Side-chain preferences of a nanobody modelled against a bacterial UPF0033 domain

The surface covered by the binder, on a bacterial UPF0033 domain-containing protein, consisted of two helical stretches and an adjoining loop. One stretch presented hydrophobic side chains beside several lysines, while the other carried two aspartates around an alanine and a tryptophan. The binder was a nanobody of 120 residues.

Target sequence: MKEDRLLDASGLSCPMPVVKAAKEMKSLQPGQVLKIVATDRGSLADIPAWAEDTGNELLESKTEGSSYLFLVRKGAP

Starting nanobody: QLQLVESGGGLVQPGGSLRLSCEASGFTSDLGFMGWYRQAPGKQRELVAYILSGGTAFYADSVKGRFTISRDNAKNTVYLQMNSLRPEDTAIYYCAKDDLDSGSDDDFYWGKGTPVTVSS

Predicted complex (target, then binder):
Amino acid sequence: MKEDRLLDASGLSCPMPVVKAAKEMKSLQPGQVLKIVATDRGSLADIPAWAEDTGNELLESKTEGSSYLFLVRKGAP
Amino acid sequence: QLQLVESGGGLVQPGGSLRLSCEASGFTSDLGFMGWYRQAPGKQRELVAYILSGGTAFYADSVKGRFTISRDNAKNTVYLQMNSLRPEDTAIYYCAKDDLDSGSDDDFYWGKGTPVTVSS
């Protein structure tokens, strides 16, 4: 699946990956997909919780090497 | 003008409780991320807790089970209930809000801080 926006949050500590993801999501339209790259282990809990809290859909969560990758689709308001 | 105003700090004995409040004013967007940081003398500012607009909360390991963050979106206010306070919780507590209104700045808006002293 090709994302509509990439957020590189590598090297950032909690809460910054979530804060930046929320900012990126504001400029997306419903149905568009944000890909998030993070290296902070807290993101494994924070990103899924944020997606659910804000009505967005977590499409994928995986680990590649030292990075955590997430695909989140913007939901309707 | 954009402001974050903390209140509720003070002097309390170990094992006691305090409730901090942070009221946001002048912001045109929703509250988004809001949280609490603290800074003890001679130490770097550290994250204590944060809460998302839908109410999901996260805590530093050092305060889990003792502190509870909550928000009242109708009042643009975030609260930190601090129970079972310890001397190591002594710090100036700062309210922080993400800078969603500027769009180009990754920095937070910070309150002036409210001091908390835990001492017998």

All structures were predicted, and every verdict on binding was computed from their interfaces rather than measured. Residues are numbered sequentially along each chain, without an antibody numbering scheme.

Initially, the binder's F33 in CDR1 lay against target P15 and V19, its CDR2 reached target D46, A49, W50 and D53, and its CDR3 met target M16, V19 and K23. Each step altered the best design so far, called the reference, and was judged against it.

Step 1 made the change L52→Y in CDR2, where leucine had rested against target V18, W50 and D53. The binder bearing L52→Y was predicted to outperform the starting design and became the reference. Tyrosine kept those partners, added target D46 and A49, and formed a hydrogen bond to D46. A ring tipped with a hydroxyl probably suited a hydrophobic patch with a carboxylate at its edge.

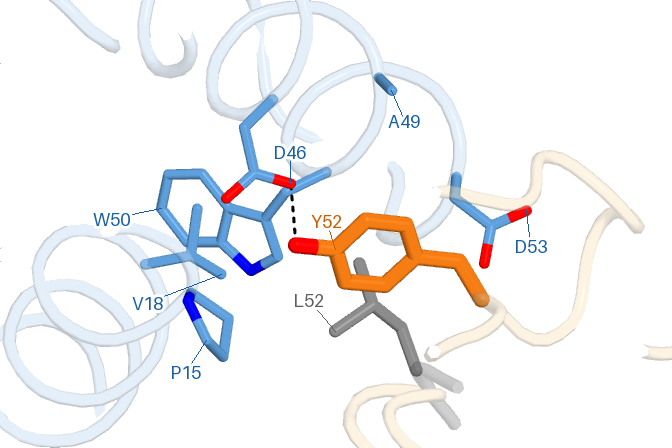
Binder change L52→Y with target P15, V18, D46, A49, W50 and D53, showing the old side chain in gray, the new in orange and target residues in blue. Each close-up shows one of several predicted models, with close polar atoms joined by dashes; some don't hold up in repeat predictions, and the text doesn't count them.

Step 2 combined S53→R/D107→Q. The CDR2 serine had hydrogen-bonded to target D53, while the CDR3 aspartate had touched target M16 and V19 and formed a salt bridge with K20. Predicted association was disfavored relative to the reference. Arginine only grazed target D53 and T54, and glutamine found no stable partner. Losing either the salt bridge or the hydrogen bond could have been responsible.

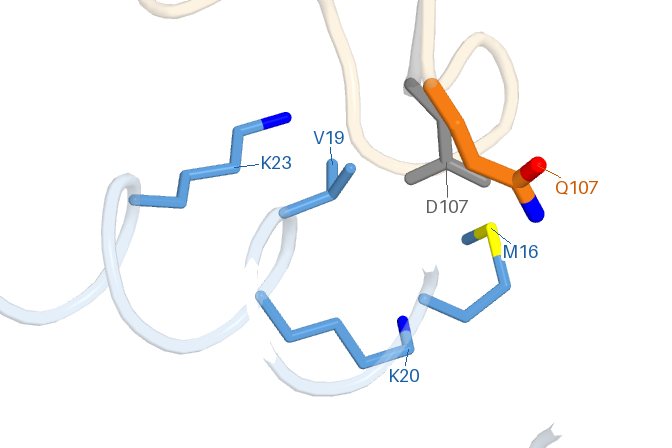
Binder change D107→Q with target M16, V19, K20 and K23.

Step 3 introduced Y50→V/S53→R in CDR2. The tyrosine had lain against target P15 and D46, hydrogen-bonding to the latter, and the serine had bonded to target D53. Per the model, the pair probably impaired recognition of the target. The variant could not be placed reliably. Valine lacks tyrosine's reach and hydroxyl, but its effect could not be separated from that of the arginine.

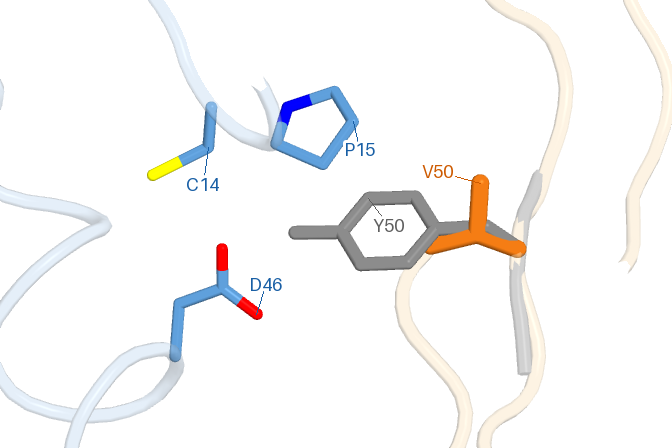
Binder change Y50→V, overlaid on the reference pose, with target C14, P15 and D46.

Step 4 tested D107→Q/F108→E in CDR3, where both original residues had covered target M16 and V19 and the aspartate had paired with K20. In this model, the changes appeared to leave the binder far worse at binding. No trustworthy arrangement emerged. Putting a charge against hydrophobic side chains while removing a salt bridge was a plausible cause.

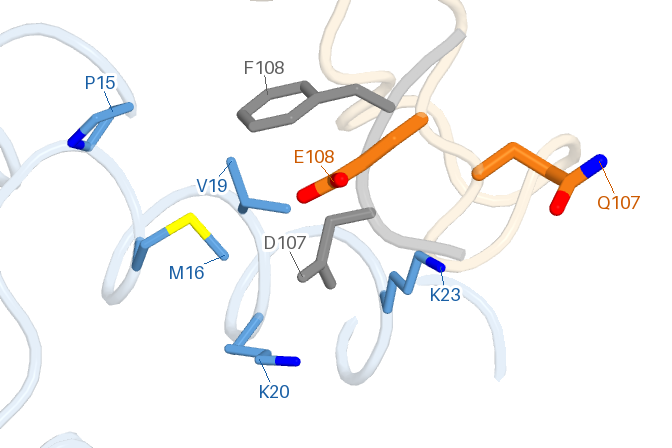
Binder changes D107→Q/F108→E, overlaid on the reference pose, with target P15, M16, V19, K20 and K23.

Step 5 made Y52→L/D107→V, replacing the tyrosine that spanned target V18, D46, A49, W50 and D53 and the aspartate paired with target K20. Binding was expected to decrease relative to the reference. The binder shifted, with leucine touching only target W50 and D53 and valine brushing K23. Binder Y50 also lost its bond to target D46, suggesting that these polar links had helped to set the orientation.

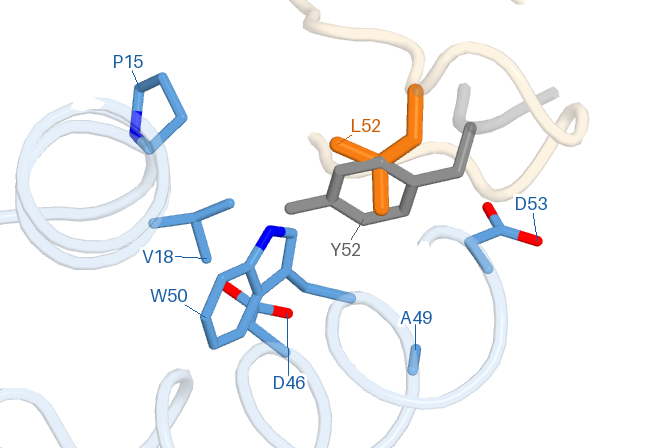
Binder change Y52→L with target P15, V18, D46, A49, W50 and D53.

Step 6 introduced D99→P at a CDR3 position in only marginal contact with target K23. The change greatly weakened predicted binding, and the binder's placement became uncertain. So slight a contact did not explain the loss, although proline restricts the backbone and may have distorted the loop.

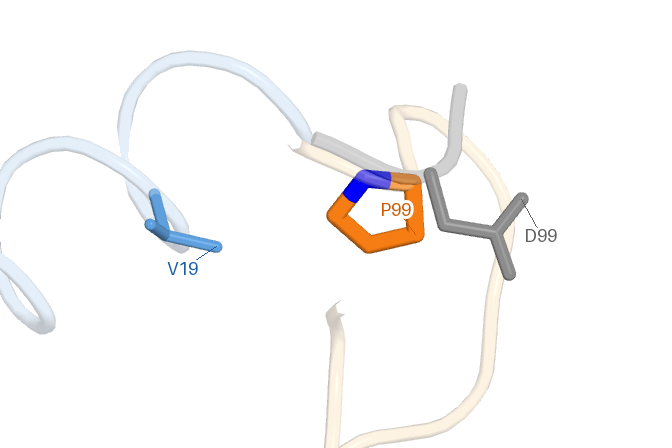
Binder change D99→P with target V19.

Step 7 made S104→G, also in CDR3, where serine had skimmed target K23. The binder bearing S104→G was predicted to perform like the reference, and the change was not kept. Glycine made a backbone hydrogen bond to K23, perhaps offset by the contacts that binder Y52 lost with target A49 and binder D107 with target V19.

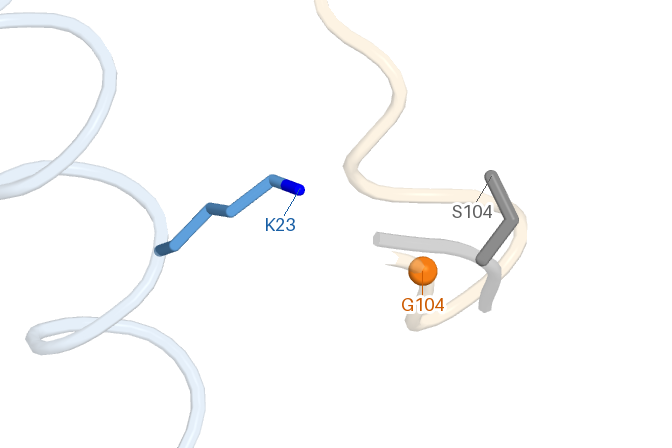
Binder change S104→G with target K23.

Step 8 paired Y52→I/G54→N in CDR2. The tyrosine had bonded to target D46 and covered the patch around W50, while the glycine backbone had bonded to target D53. Modelled association was disfavored relative to the reference, and no dependable structure resulted. Isoleucine could not supply the hydroxyl, and asparagine may have strained a turn suited to glycine.

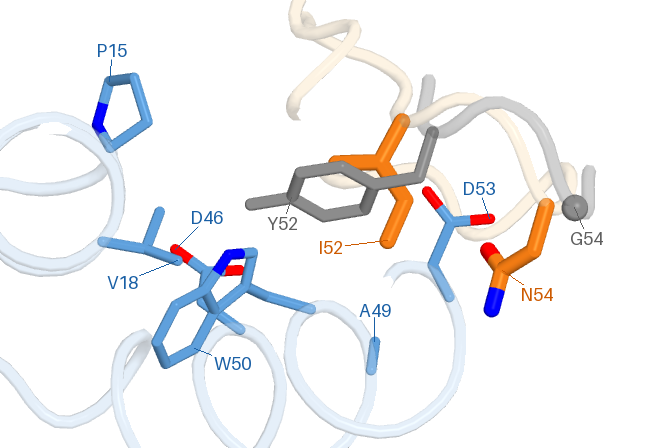
Binder changes Y52→I/G54→N with target P15, V18, D46, A49, W50 and D53.

Step 9, Y50→F/Y52→G, altered both tyrosines that had hydrogen-bonded to target D46. Per the model, this probably impaired recognition. The binder moved on the surface, with phenylalanine still against target P15 and glycine making no lasting contact. The loss of both hydroxyls and an entire ring offered a likely explanation.

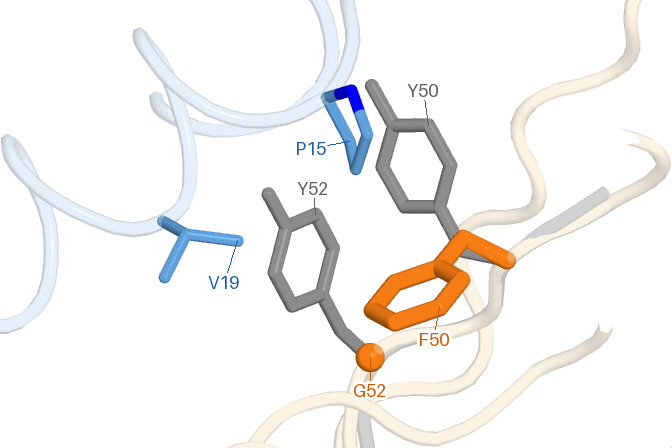
Binder changes Y50→F/Y52→G, with the reference overlaid on the new pose, beside target P15 and V19.

Step 10 tested F58→W in CDR2, where phenylalanine had lain across target A45, D46 and A49. In this model, the change appeared to leave the binder worse at binding. The new contacts could not be established, but the larger indole may have fitted poorly against a helix face whose small alanines allowed close approach.

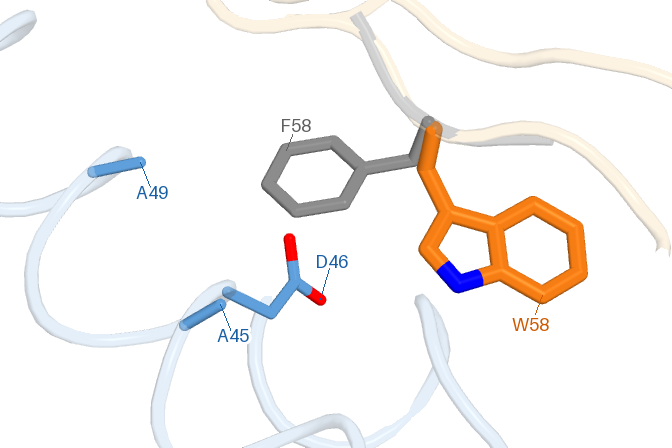
Binder change F58→W, overlaid on the reference pose, with target A45, D46 and A49.

Step 11 combined L31→M/S53→H. The CDR1 leucine had touched target A22, and the serine had bonded to target D53. Binding was expected to increase, and this variant, which retained Y52, became the reference. Methionine reached target V18, W50 and T54 as well as A22, while histidine bonded to D53 through its backbone. The longer, flexible methionine plausibly filled space between the helices, although neither change was tested alone.

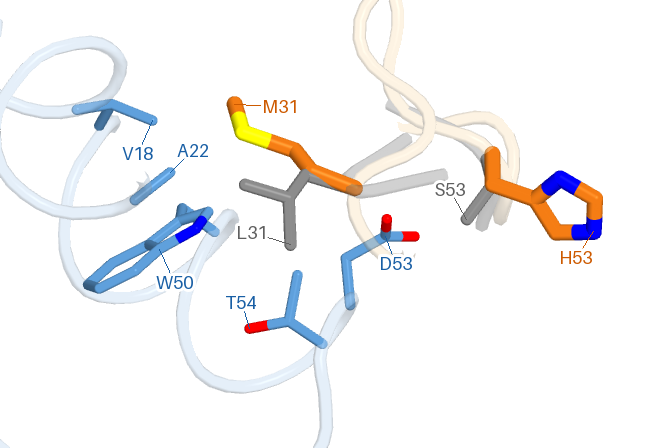
Binder changes L31→M/S53→H with target V18, A22, W50, D53 and T54.

Step 12 introduced G32→S/Y50→R. The CDR1 glycine had scarcely met target D53, whereas the tyrosine had engaged target P15 and D46. The pair sharply weakened predicted binding and yielded no credible placement. Arginine might in principle pair with D46, but it probably replaced the ring against P15 poorly, and the serine may also have contributed.

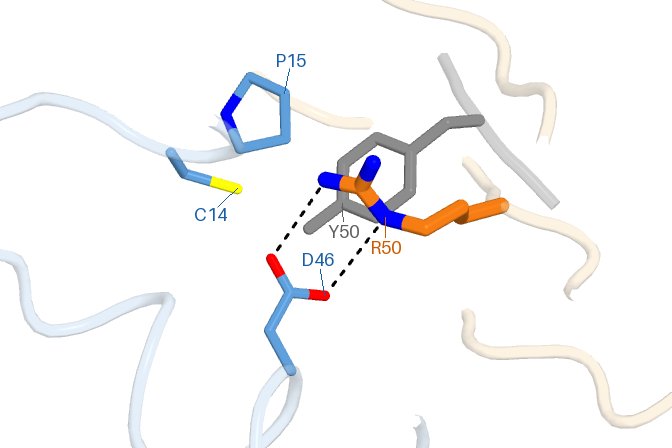
Binder change Y50→R with target C14, P15 and D46.

Step 13 made D106→Y/D107→Y in CDR3. The first aspartate had bonded through its backbone to target K23, and the second had contacted target M16, V19 and K20. The binder bearing both tyrosines was predicted to underperform the reference by a wide margin. Its position was unresolved, but exchanging two negative charges for bulky rings probably suited the lysine-rich helix badly.

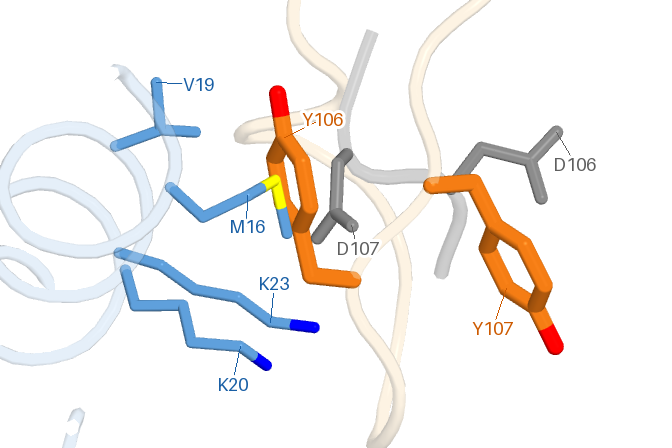
Binder changes D106→Y/D107→Y with target M16, V19, K20 and K23.

Step 14 tested T56→R in CDR2, where threonine had lightly touched target A49. Predicted association was strongly disfavored relative to the reference. Arginine nevertheless contacted target D46 and A49, forming both a salt bridge with D46 and a hydrogen bond to its backbone. Meanwhile, binder Y52 gained contact with D46 but lost target A49, W50 and D53. The new ion pair apparently came at the expense of more valuable aromatic packing.

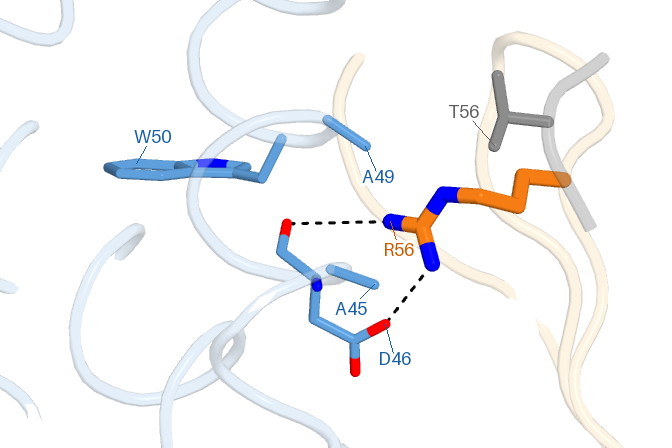
Binder change T56→R with target A45, D46, A49 and W50.

Step 15 paired Y50→F/H53→K. The tyrosine had touched target P15 and bonded to D46, and the histidine backbone had bonded to target D53. Per the model, the changes probably impaired recognition severely. Phenylalanine retained only P15, lysine had no consistent partner, and binder Y52 also lost its bond to target D46. Leaving that carboxylate without either tyrosine bond was a likely cost, though the lysine's share remained unknown.

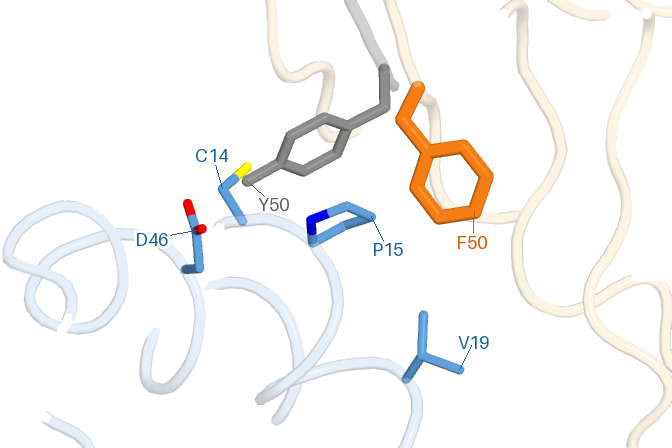
Binder change Y50→F with target C14, P15, V19 and D46.

Step 16, Y52→I/F58→I, replaced two rings that together had covered target V18, A45, D46, A49, W50 and D53. In this model, the pair appeared to leave the binder much worse at binding. Binder I52 kept target A49 and W50, I58 hardly reached D46, and the backbone bonds from binder H53 and G54 to target D53 disappeared. Shorter, branched side chains seemed unable to seat CDR2 as the rings had.

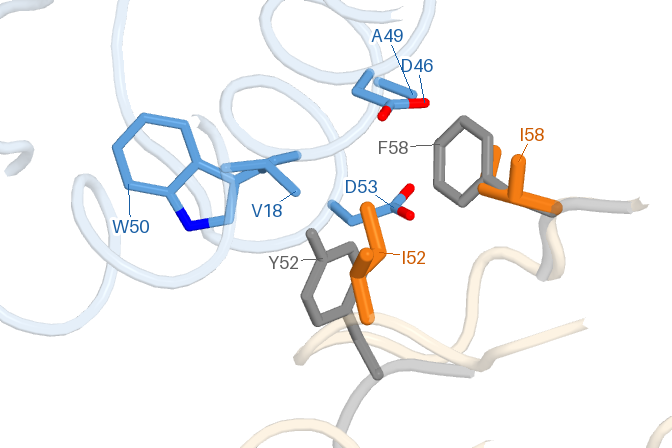
Binder changes Y52→I/F58→I, with the reference overlaid on the new pose, beside target V18, D46, A49, W50 and D53.

Step 17 combined Y52→I/F108→S, changing the tyrosine between target V18 and D46 and the phenylalanine on target M16 and V19. Binding was expected to fall far below that of the reference. In a shifted pose, isoleucine touched target W50 and D53, serine bonded to K23, and binder Y50 lost target P15 and its bond to D46. Removing a ring from each of two loops probably loosened the hold on both helices.

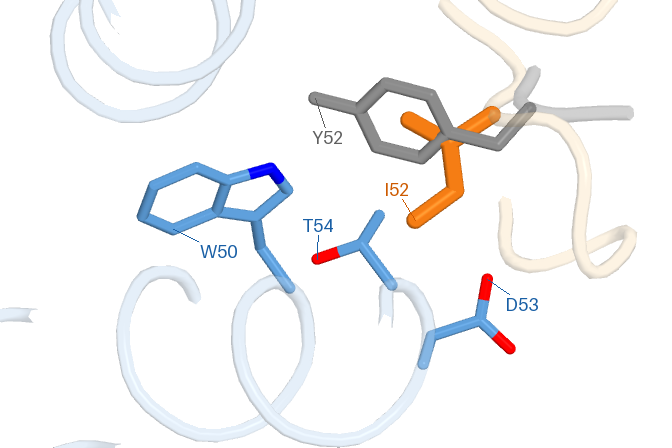
Binder change Y52→I, with the reference overlaid on the new pose, beside target W50, D53 and T54.

Step 18 made D106→Y alone, at the residue whose backbone had bonded to target K23. The change greatly weakened predicted binding. Tyrosine merely brushed K23, and several contacts elsewhere were lost, including that of binder D107 with target V19. Although the original bond came from the backbone, the aspartate side chain may have shaped the loop or complemented the nearby lysines.

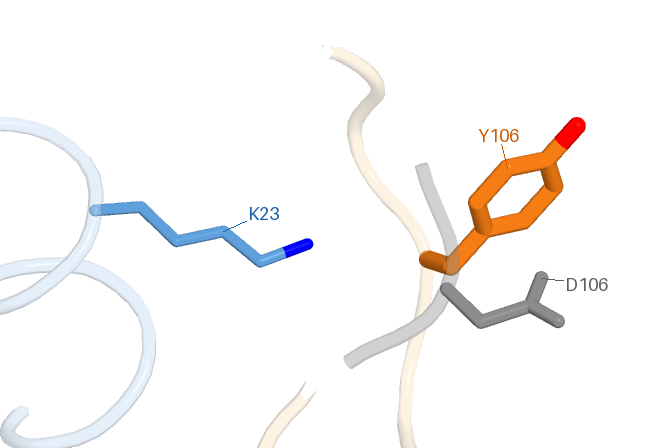
Binder change D106→Y with target K23.

Step 19 introduced H53→S/T56→S. The histidine backbone had bonded to target D53, and the threonine had only grazed target A49. The binder bearing both serines was predicted to outperform the reference and replaced it. Binder S53 bonded to the backbone of target D53, S56 bonded to that aspartate through both backbone and side chain, and the G55 backbone joined them. Smaller residues probably let the turn close around the aspartate, though their separate effects were not resolved.

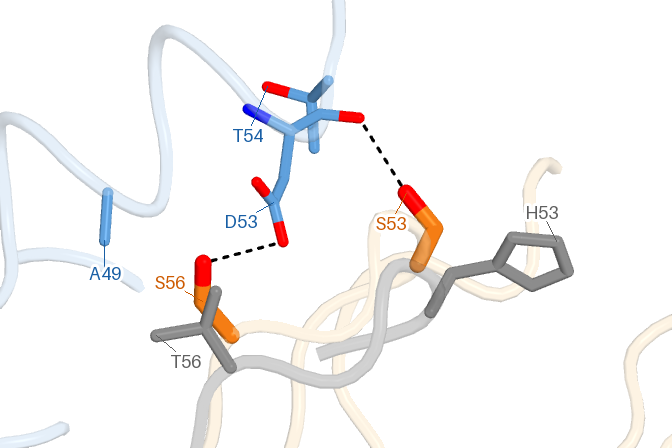
Binder changes H53→S/T56→S with target A49, D53 and T54.

This design was the best overall. It carried L31→M/L52→Y/T56→S, position 53 having returned to serine. Its predicted binding was far better than that of the starting nanobody, and its interface was modelled with moderate confidence.

Final nanobody: QLQLVESGGGLVQPGGSLRLSCEASGFTSDMGFMGWYRQAPGKQRELVAYIYSGGSAFYADSVKGRFTISRDNAKNTVYLQMNSLRPEDTAIYYCAKDDLDSGSDDDFYWGKGTPVTVSS

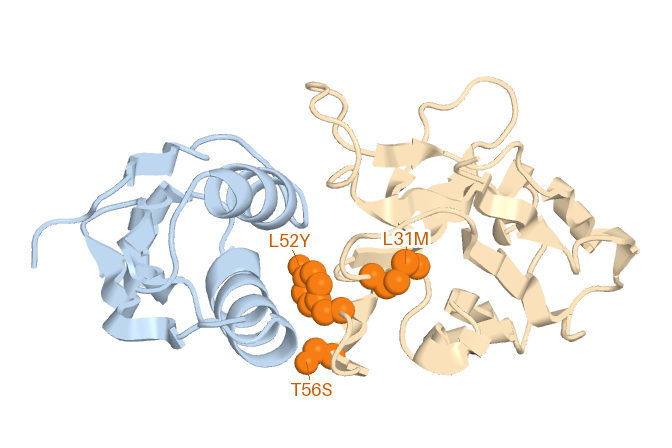
The whole final complex, with the target in pale blue, the binder in pale orange and side chains that differ from the start as orange spheres.

Taken together, the predictions favored an aromatic CDR2, with tyrosines at binder positions 50 and 52 covering target P15, V18 and W50 and hydrogen-bonding to D46, and phenylalanine at 58 over target A45 and A49. Between those rings, they favored serines and glycines at 53 to 56, which surrounded target D53 with hydrogen bonds. Methionine at binder position 31 accompanied a gain, but it was never isolated and did not feature among the final model's contacts. In CDR3, the preferred arrangement placed aspartates at 99, 106 and 107 near target K20 and K23, and phenylalanine at 108 on target M16 and V19.

The single changes that the predictions disfavored were arginine at binder position 56, tryptophan at 58, proline at 99 and tyrosine at 106. Paired changes argued, less directly, against arginine or lysine at 53 and against giving up either tyrosine, the rings at 58 and 108, or the charge at 107. In these models, the target's acidic helix was better served by neutral hydrogen-bond donors and well-fitted rings than by added positive charge, while its lysine-bearing helix favored an acidic loop with a hydrophobic anchor.